The target is an Arm DNA-binding domain-containing protein from Acinetobacter. Its site combines a stretch of strand and loop with the face of a nearby helix, mixing greasy side chains with charged ones.

Target sequence: MAKQSNKLTAKTVKNLEFDENKSNKYSDGGGLYLFTHKNGSKYWRMDYRRPITQKRNTLALGTYPQITLEQARIKRDEVKKM

Starting nanobody: EVQLVESGGGLVQPGGSLRLSCAASGFDFRKYTMAWFRQAPGKEREGVSGIFVRVGVTYYADSVKGRFTISSDNAKNTVYLQMNSLRPEDTAVYYCARTGKRGRFGFDESDFAYWGKGTLVTVSS

Modelled complex:
């Protein structure tokens, strides 16, 4: 079995849209995903979990297309270094 | 020398809006996670929202998502909390806080080394 980061393509991100029958979370790997909102917006998000607590946070990294797929990946990698 | 000064609290009707400010001095706030916490009478202090400016990351407690927006003005070394669609349960003293050297995301108070004195927000008819 192969694990992969960078699963999305620029073309896929451009074409993804909200679908009320789906989770609307499209993973790129490394915790990064694109979220398609019913209002038509697409948000870059990352799930973050505290090492000791049960609580998790969703980190907002910006909105597509202002933040491109490449820029979102840079932000993901910076977060993971922390 | 590290100082955090909150302002902008007040009395507002349900459904109203307020913008809180946290003026930071004595450090480069962009290098740390800055967060808002709040404490209602008789309750434990809870996290509201956080920001890490260097990477451009924000996050929110579930109870405020969609209503509150955290932001910053780097030239003024100031963090803001825009609070919309306010409810009586948002009534609390709101605190600005900064993480220690090992900045983390989340609302674990033990990660936060510096705290302001707070600003009171009252949401009532």
């Amino acid at each position: 079995m192969a694990k992969q980061s960078n699963k999305l393509t620029a073309k896929t991100v451009k074409n993804l849209e909200f679908d009320e029958n789906k989770s609307n979370k499209y993973s790129d790997g490394g915790g990064l995903y694109l979220f398609t909102h019913k209002n038509g917006s697409k948000y870059w998000r990352m799930d973050y979990r505290r090492p000791i607590t049960q609580k998790r946070n969703t980190l907002a990294l910006g909105t597509y297309p202002q933040i491109t797929l490449e820029q979102a990946r840079i932000k993901r990698d910076e977060v993971k270094k922390m | 020398e590290v100082q955090l000064v909150e302002s902008g609290g007040g009395l507002v009707q349900p459904g109203g809006s307020l913008r809180l400010s946290c003026a930071a001095s004595g450090f480069d706030f962009r290098k740390y996670t800055m967060a808002w916490f709040r404490q209602a009478p008789g309750k434990e202090r809870e996290g509201v929202s956080g920001i890490f400016v260097r990477v451009g990351v924000t996050y929110y407690a579930d109870s405020v998502k969609g209503r509150f927006t955290i932001s910053s003005d780097n030239a003024k070394n100031t963090v803001y909390l825009q609070m919309n669609s306010l409810r009586p349960e948002d009534t609390a003293v709101y605190y600005c806080a900064r993480t220690g050297k090992r900045g983390r995301f989340g609302f674990d108070e033990s990660d936060f080394a510096y705290w302001g004195k707070g600003t009171l927000v009252t949401v009532s008819s």

Nanobody residues are numbered sequentially, not by an antibody scheme. All structures and outcomes here come from computer prediction, and none is measured.

At the start, the binder's CDR2 lies against the target's L59, A60 and L61 and reaches helix residues K75 and E78. In CDR3, F105 rests on the target's Y48, L59, V79 and M82, while D108 and D111 form salt bridges with target R50. Each variant is built on the template, the best design so far, and compared with it.

Scoring G56Q with D111Y suggests poorer binding. In CDR2, glutamine only grazes the target's A60, L61 and K75, as glycine did. In CDR3, tyrosine gives up the salt bridge to target R50 and finds no replacement. That may be the cost, though the two mutations are not separated.

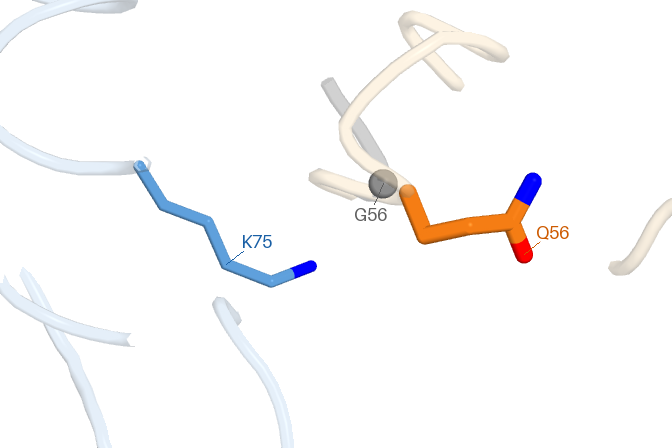
G56Q near target K75, with the old side chain gray, the new one orange and target residues blue. Dashes in these pictures mark polar contacts in a single prediction; the text counts only contacts that most of the models share.

Following Y59K and R104D, the predicted complex is far less stable. The model cannot place the binder reliably. An acid at 104 might seem a better neighbor for target R50 than arginine, but the variant also loses the aromatic ring that Y59 lays on target L59.

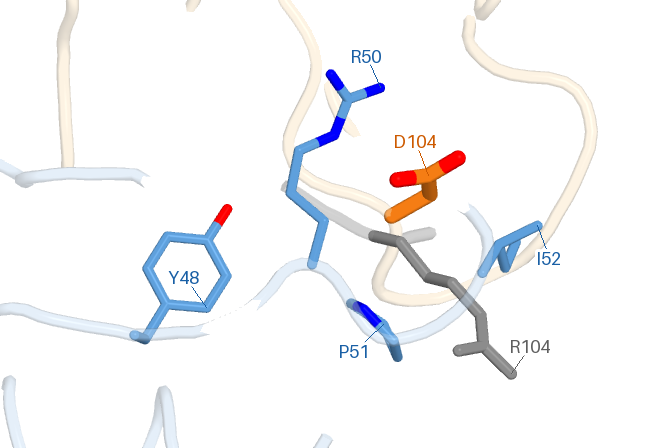
R104D with target Y48, R50, P51 and I52.

As a result of T58W and G106Y, computed affinity decreases. Tryptophan keeps the backbone hydrogen bond to target A60 and adds packing on A60, L61 and G62, while the CDR3 tyrosine finds no lasting partner. Meanwhile, binder F52 loses target M82 and binder F105 loses target Y48, so the added bulk may disturb a better fit elsewhere.

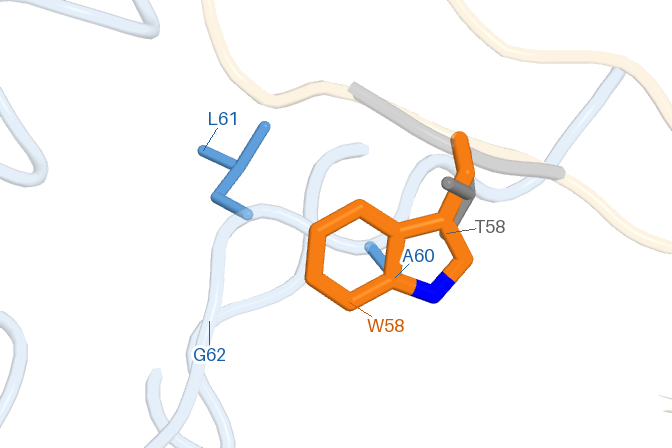
T58W with target A60, L61 and G62.

Once F52Y and R104K are made, the binder is expected to grip more loosely. Tyrosine still leans on target M82, and lysine, no longer close to target R50, just brushes M82. Binder V55 also stops packing on target K75. These small shifts do not clearly explain the loss.

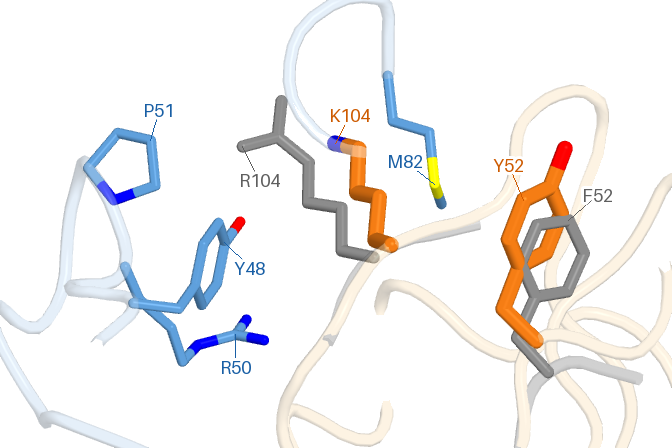
R104K and F52Y with target Y48, R50, P51 and M82.

With F52W and Y59L, the modelled hold is much looser. No dependable pose emerges. Both CDR2 positions stay hydrophobic, so shape may be the problem: tryptophan could crowd target M82, or leucine could cover target L59 less well than tyrosine.

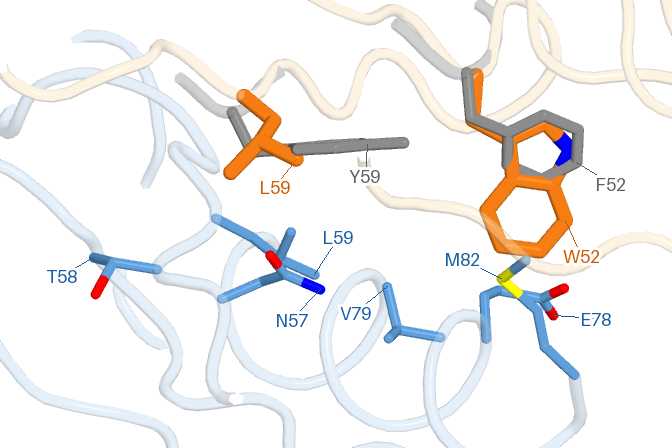
Y59L and F52W with target N57, T58, L59, E78, V79 and M82.

The V55T and D108F variant loses a great deal of predicted affinity. Its placement is uncertain. Threonine puts a hydroxyl where valine packed on the target's K75 and E78, and phenylalanine cannot reproduce the aspartate's salt bridge with target R50.

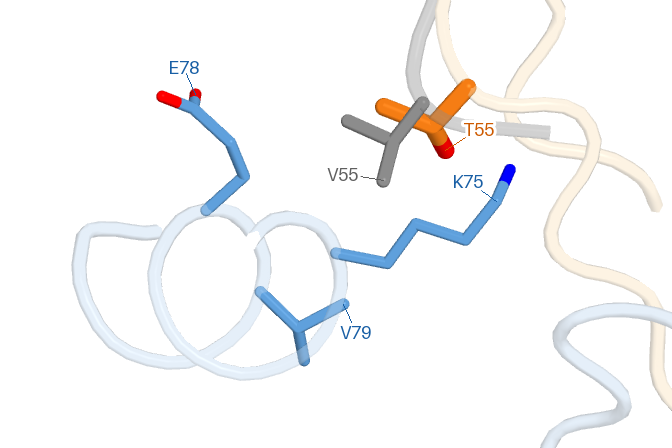
V55T, overlaid on the template's pose, with target K75, E78 and V79.

Scoring F52H with F105H suggests much poorer binding. The model fails to settle on a complex. Both phenylalanines touched the target's greasy patch, F52 at M82 and F105 across Y48, L59, V79 and M82, and smaller, more polar rings probably suit it less.

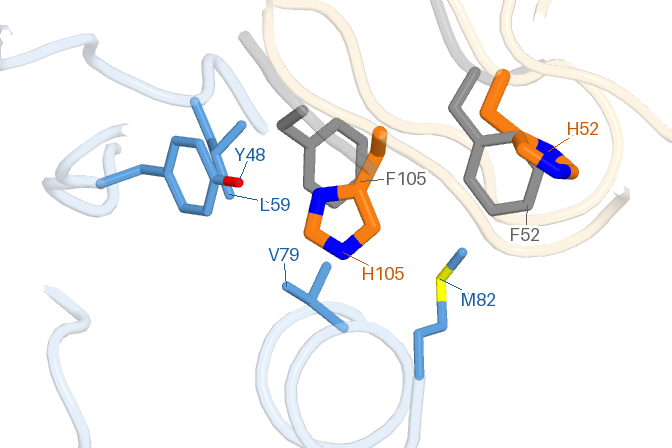
F105H and F52H with target Y48, L59, V79 and M82.

Following F52Y and F105K, the computed complex is far less stable. Again there is no trustworthy pose. An earlier variant with F52Y still docked, so suspicion falls on F105K, which would push a charge into that hydrophobic patch.

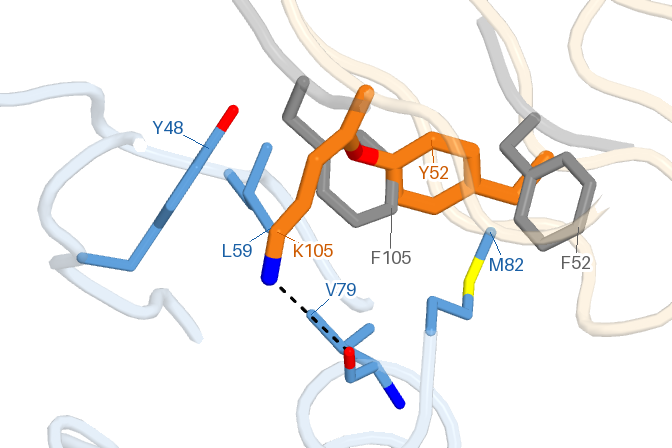
F105K and F52Y with target Y48, L59, V79 and M82.

As a result of R54A and F107Y, predicted affinity drops sharply. Alanine removes CDR2's salt bridge to target E78, and tyrosine adds a hydroxyl to a CDR3 ring that only skimmed target N57. With no reliable structure, the cause stays open.

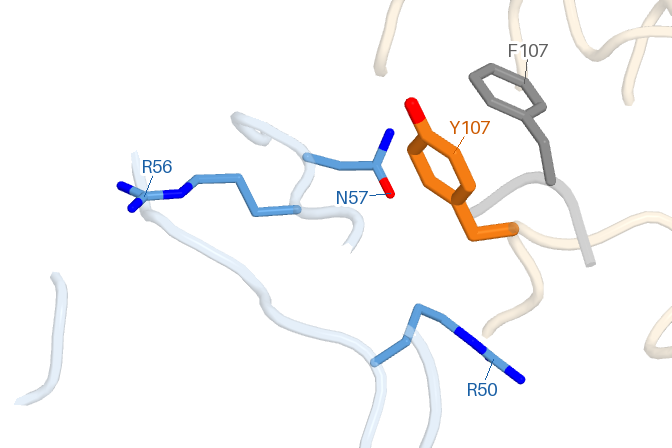
F107Y, overlaid on the template's pose, with target R50, R56 and N57.

Once V57T and F107G are made, the binder is expected to grip far more loosely. The docking becomes uncertain. Valine sat on the target's L59 and L61, an unwelcoming place for threonine's hydroxyl, and glycine may leave CDR3 too flexible.

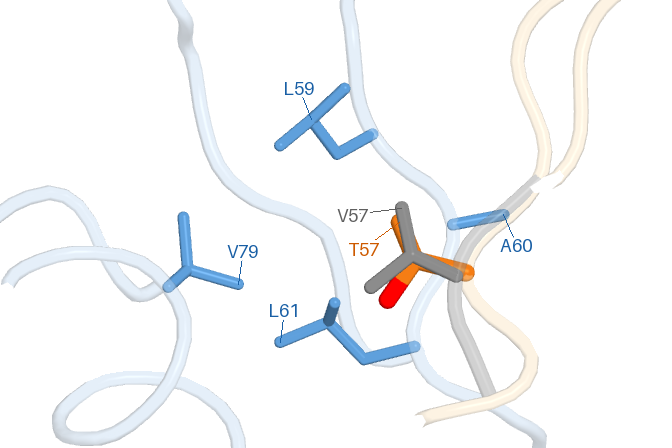
V57T, overlaid on the template's pose, with target L59, A60, L61 and V79.

With R104F and D108S, the modelled hold is much looser. No convincing complex forms. Phenylalanine removes a positive charge near target R50, which ought to ease repulsion, but serine removes an acid that paired with that same arginine.

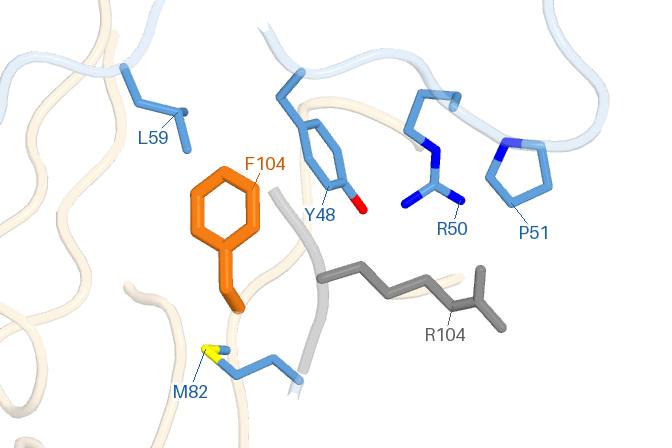
R104F, overlaid on the template's pose, with target Y48, R50, P51, L59 and M82.

The F107H and D111A variant loses much of its predicted affinity. It too cannot be placed with confidence. Alanine deletes a salt bridge to target R50, while histidine makes position 107, beside target N57, more polar. Either could matter.

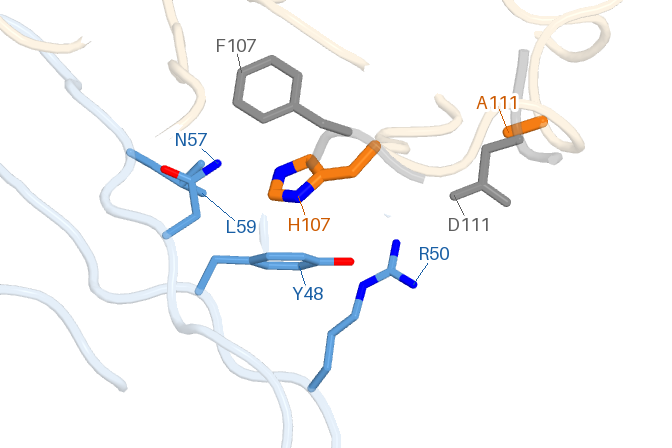
F107H and D111A with target Y48, R50, N57 and L59.

Scoring V55I with D108E suggests better binding. Isoleucine keeps the backbone hydrogen bond to target K75 and the packing on E78, though not the packing on K75. Glutamate, one carbon longer than aspartate, bridges to both R50 and K55 of the target, and binder F107 now settles against the target's Y48, R50 and N57. The longer reach plausibly helps, although the mutations share the credit. This becomes the template.

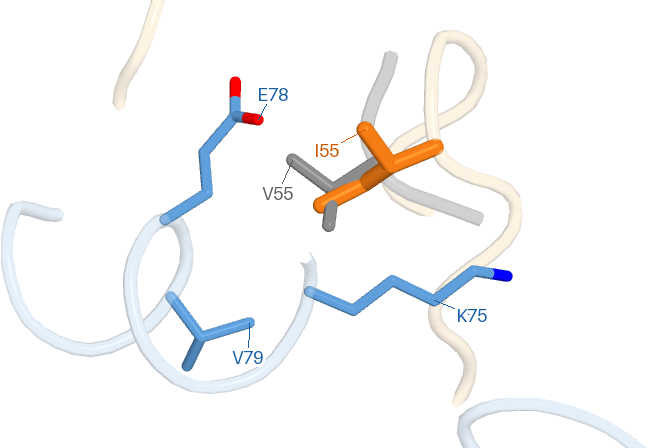
V55I with target K75, E78 and V79.

Following I55V and E108H, the predicted complex is far less stable. The pose is no longer dependable. Valine merely restores the starting residue, which docked well enough, so this points to histidine, which lacks the negative charge that paired with the target's R50 and K55.

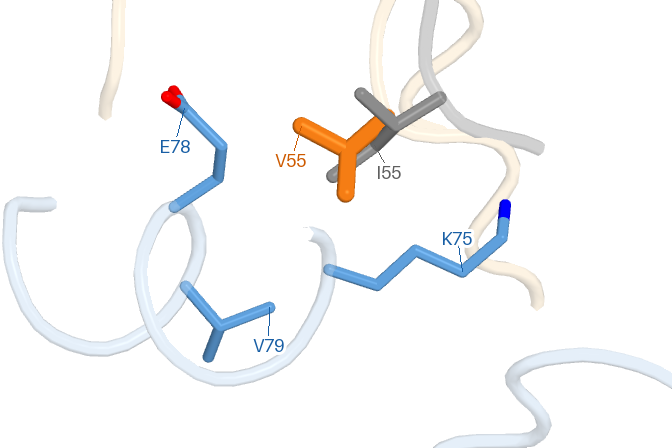
I55V with target K75, E78 and V79.

As a result of F52I and D111L, computed affinity increases. Isoleucine takes over the packing on target M82. Binder D111 has no stable contact left in this template, so leucine sacrifices no salt bridge, though it makes no contact either. Binder F107 actually loses the target's Y48, N57 and L59, leaving the gain unexplained by contacts. Both mutations are carried forward.

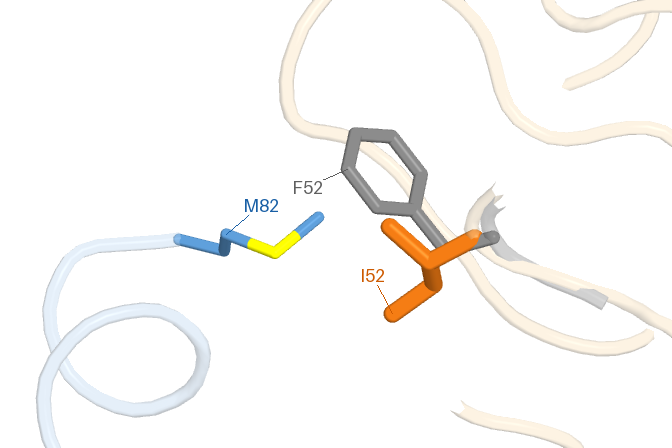
F52I with target M82.

Once R54M and G103R are made, the binder is expected to grip about as tightly as the template. Methionine loses the salt bridge to target E78, while the new CDR3 arginine packs on target M82, which glycine hardly reached. The effects may cancel, or both may be small. The template stays.

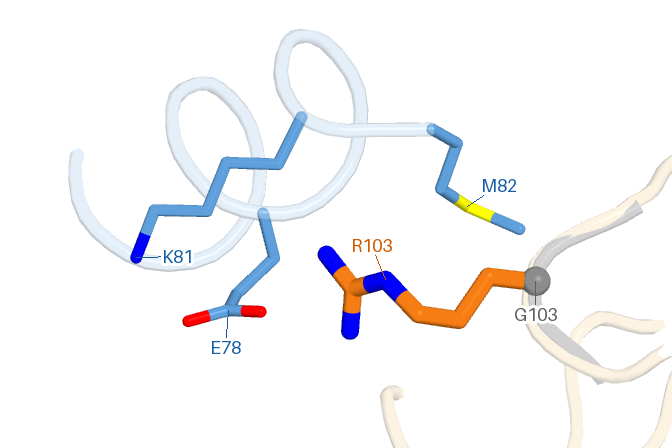
G103R with target E78, K81 and M82.

With T33I and F107L, the modelled hold is tighter. In CDR1, threonine had no consistent contact, whereas isoleucine reaches target M82. Leucine packs on target R50 as phenylalanine did. Binder R104 now meets target P51, and binder E108 hydrogen-bonds to the backbone of the target's I52 and T53. More cover for the methionine and a resettled CDR3 could both contribute, and both mutations are kept.

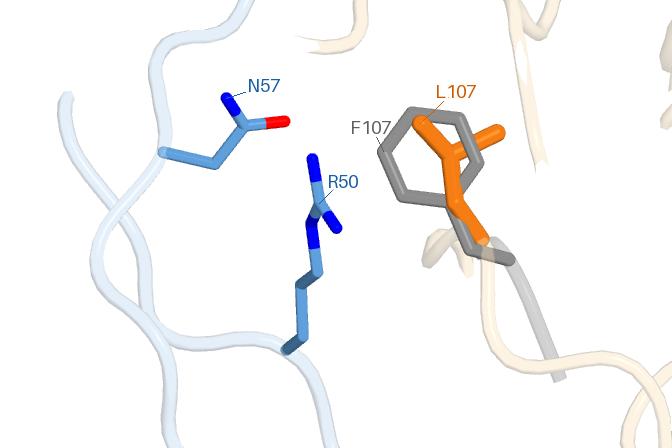
F107L with target R50 and N57.

That design is the best overall. It carries T33I, F52I, V55I, F107L, D108E and D111L, and is predicted to bind far better than the start, with a confidently modelled interface.

Final nanobody: EVQLVESGGGLVQPGGSLRLSCAASGFDFRKYIMAWFRQAPGKEREGVSGIIVRIGVTYYADSVKGRFTISSDNAKNTVYLQMNSLRPEDTAVYYCARTGKRGRFGLEESLFAYWGKGTLVTVSS

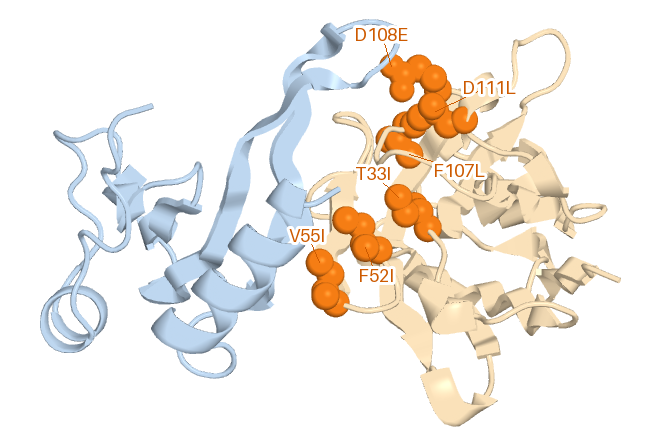
The final complex, with the target pale blue, the binder pale orange and side chains that differ from the start as orange spheres.

So what does this target want? The predictions favor hydrophobic cover for its patch of Y48, L59, V79 and M82. Binder F105 spans all four, Y59 and V57 add packing around L59, and isoleucines at 33 and 52 meet M82. CDR2 also supplies backbone hydrogen bonds, from I55 to target K75 and from T58 to target A60. Its R54 pairs with target E78, though one variant does without that bridge at no net predicted cost.

Around target R50, the predictions favor an acid at binder position 108, with glutamate in the best designs. It ends up packed against R50 and hydrogen-bonded to the adjoining loop at I52 and T53. Leucines suit the positions nearby, with binder L107 on target R50 and binder L111, in the final model, on target P51 and I52.

The predictions argue against polar or charged replacements for F105, losing the acid at 108 and replacing Y59. Tyrosine, tryptophan and histidine at 52 also appear only in poorer variants. Because the mutations come in pairs, these are leads about individual positions that single changes would need to confirm.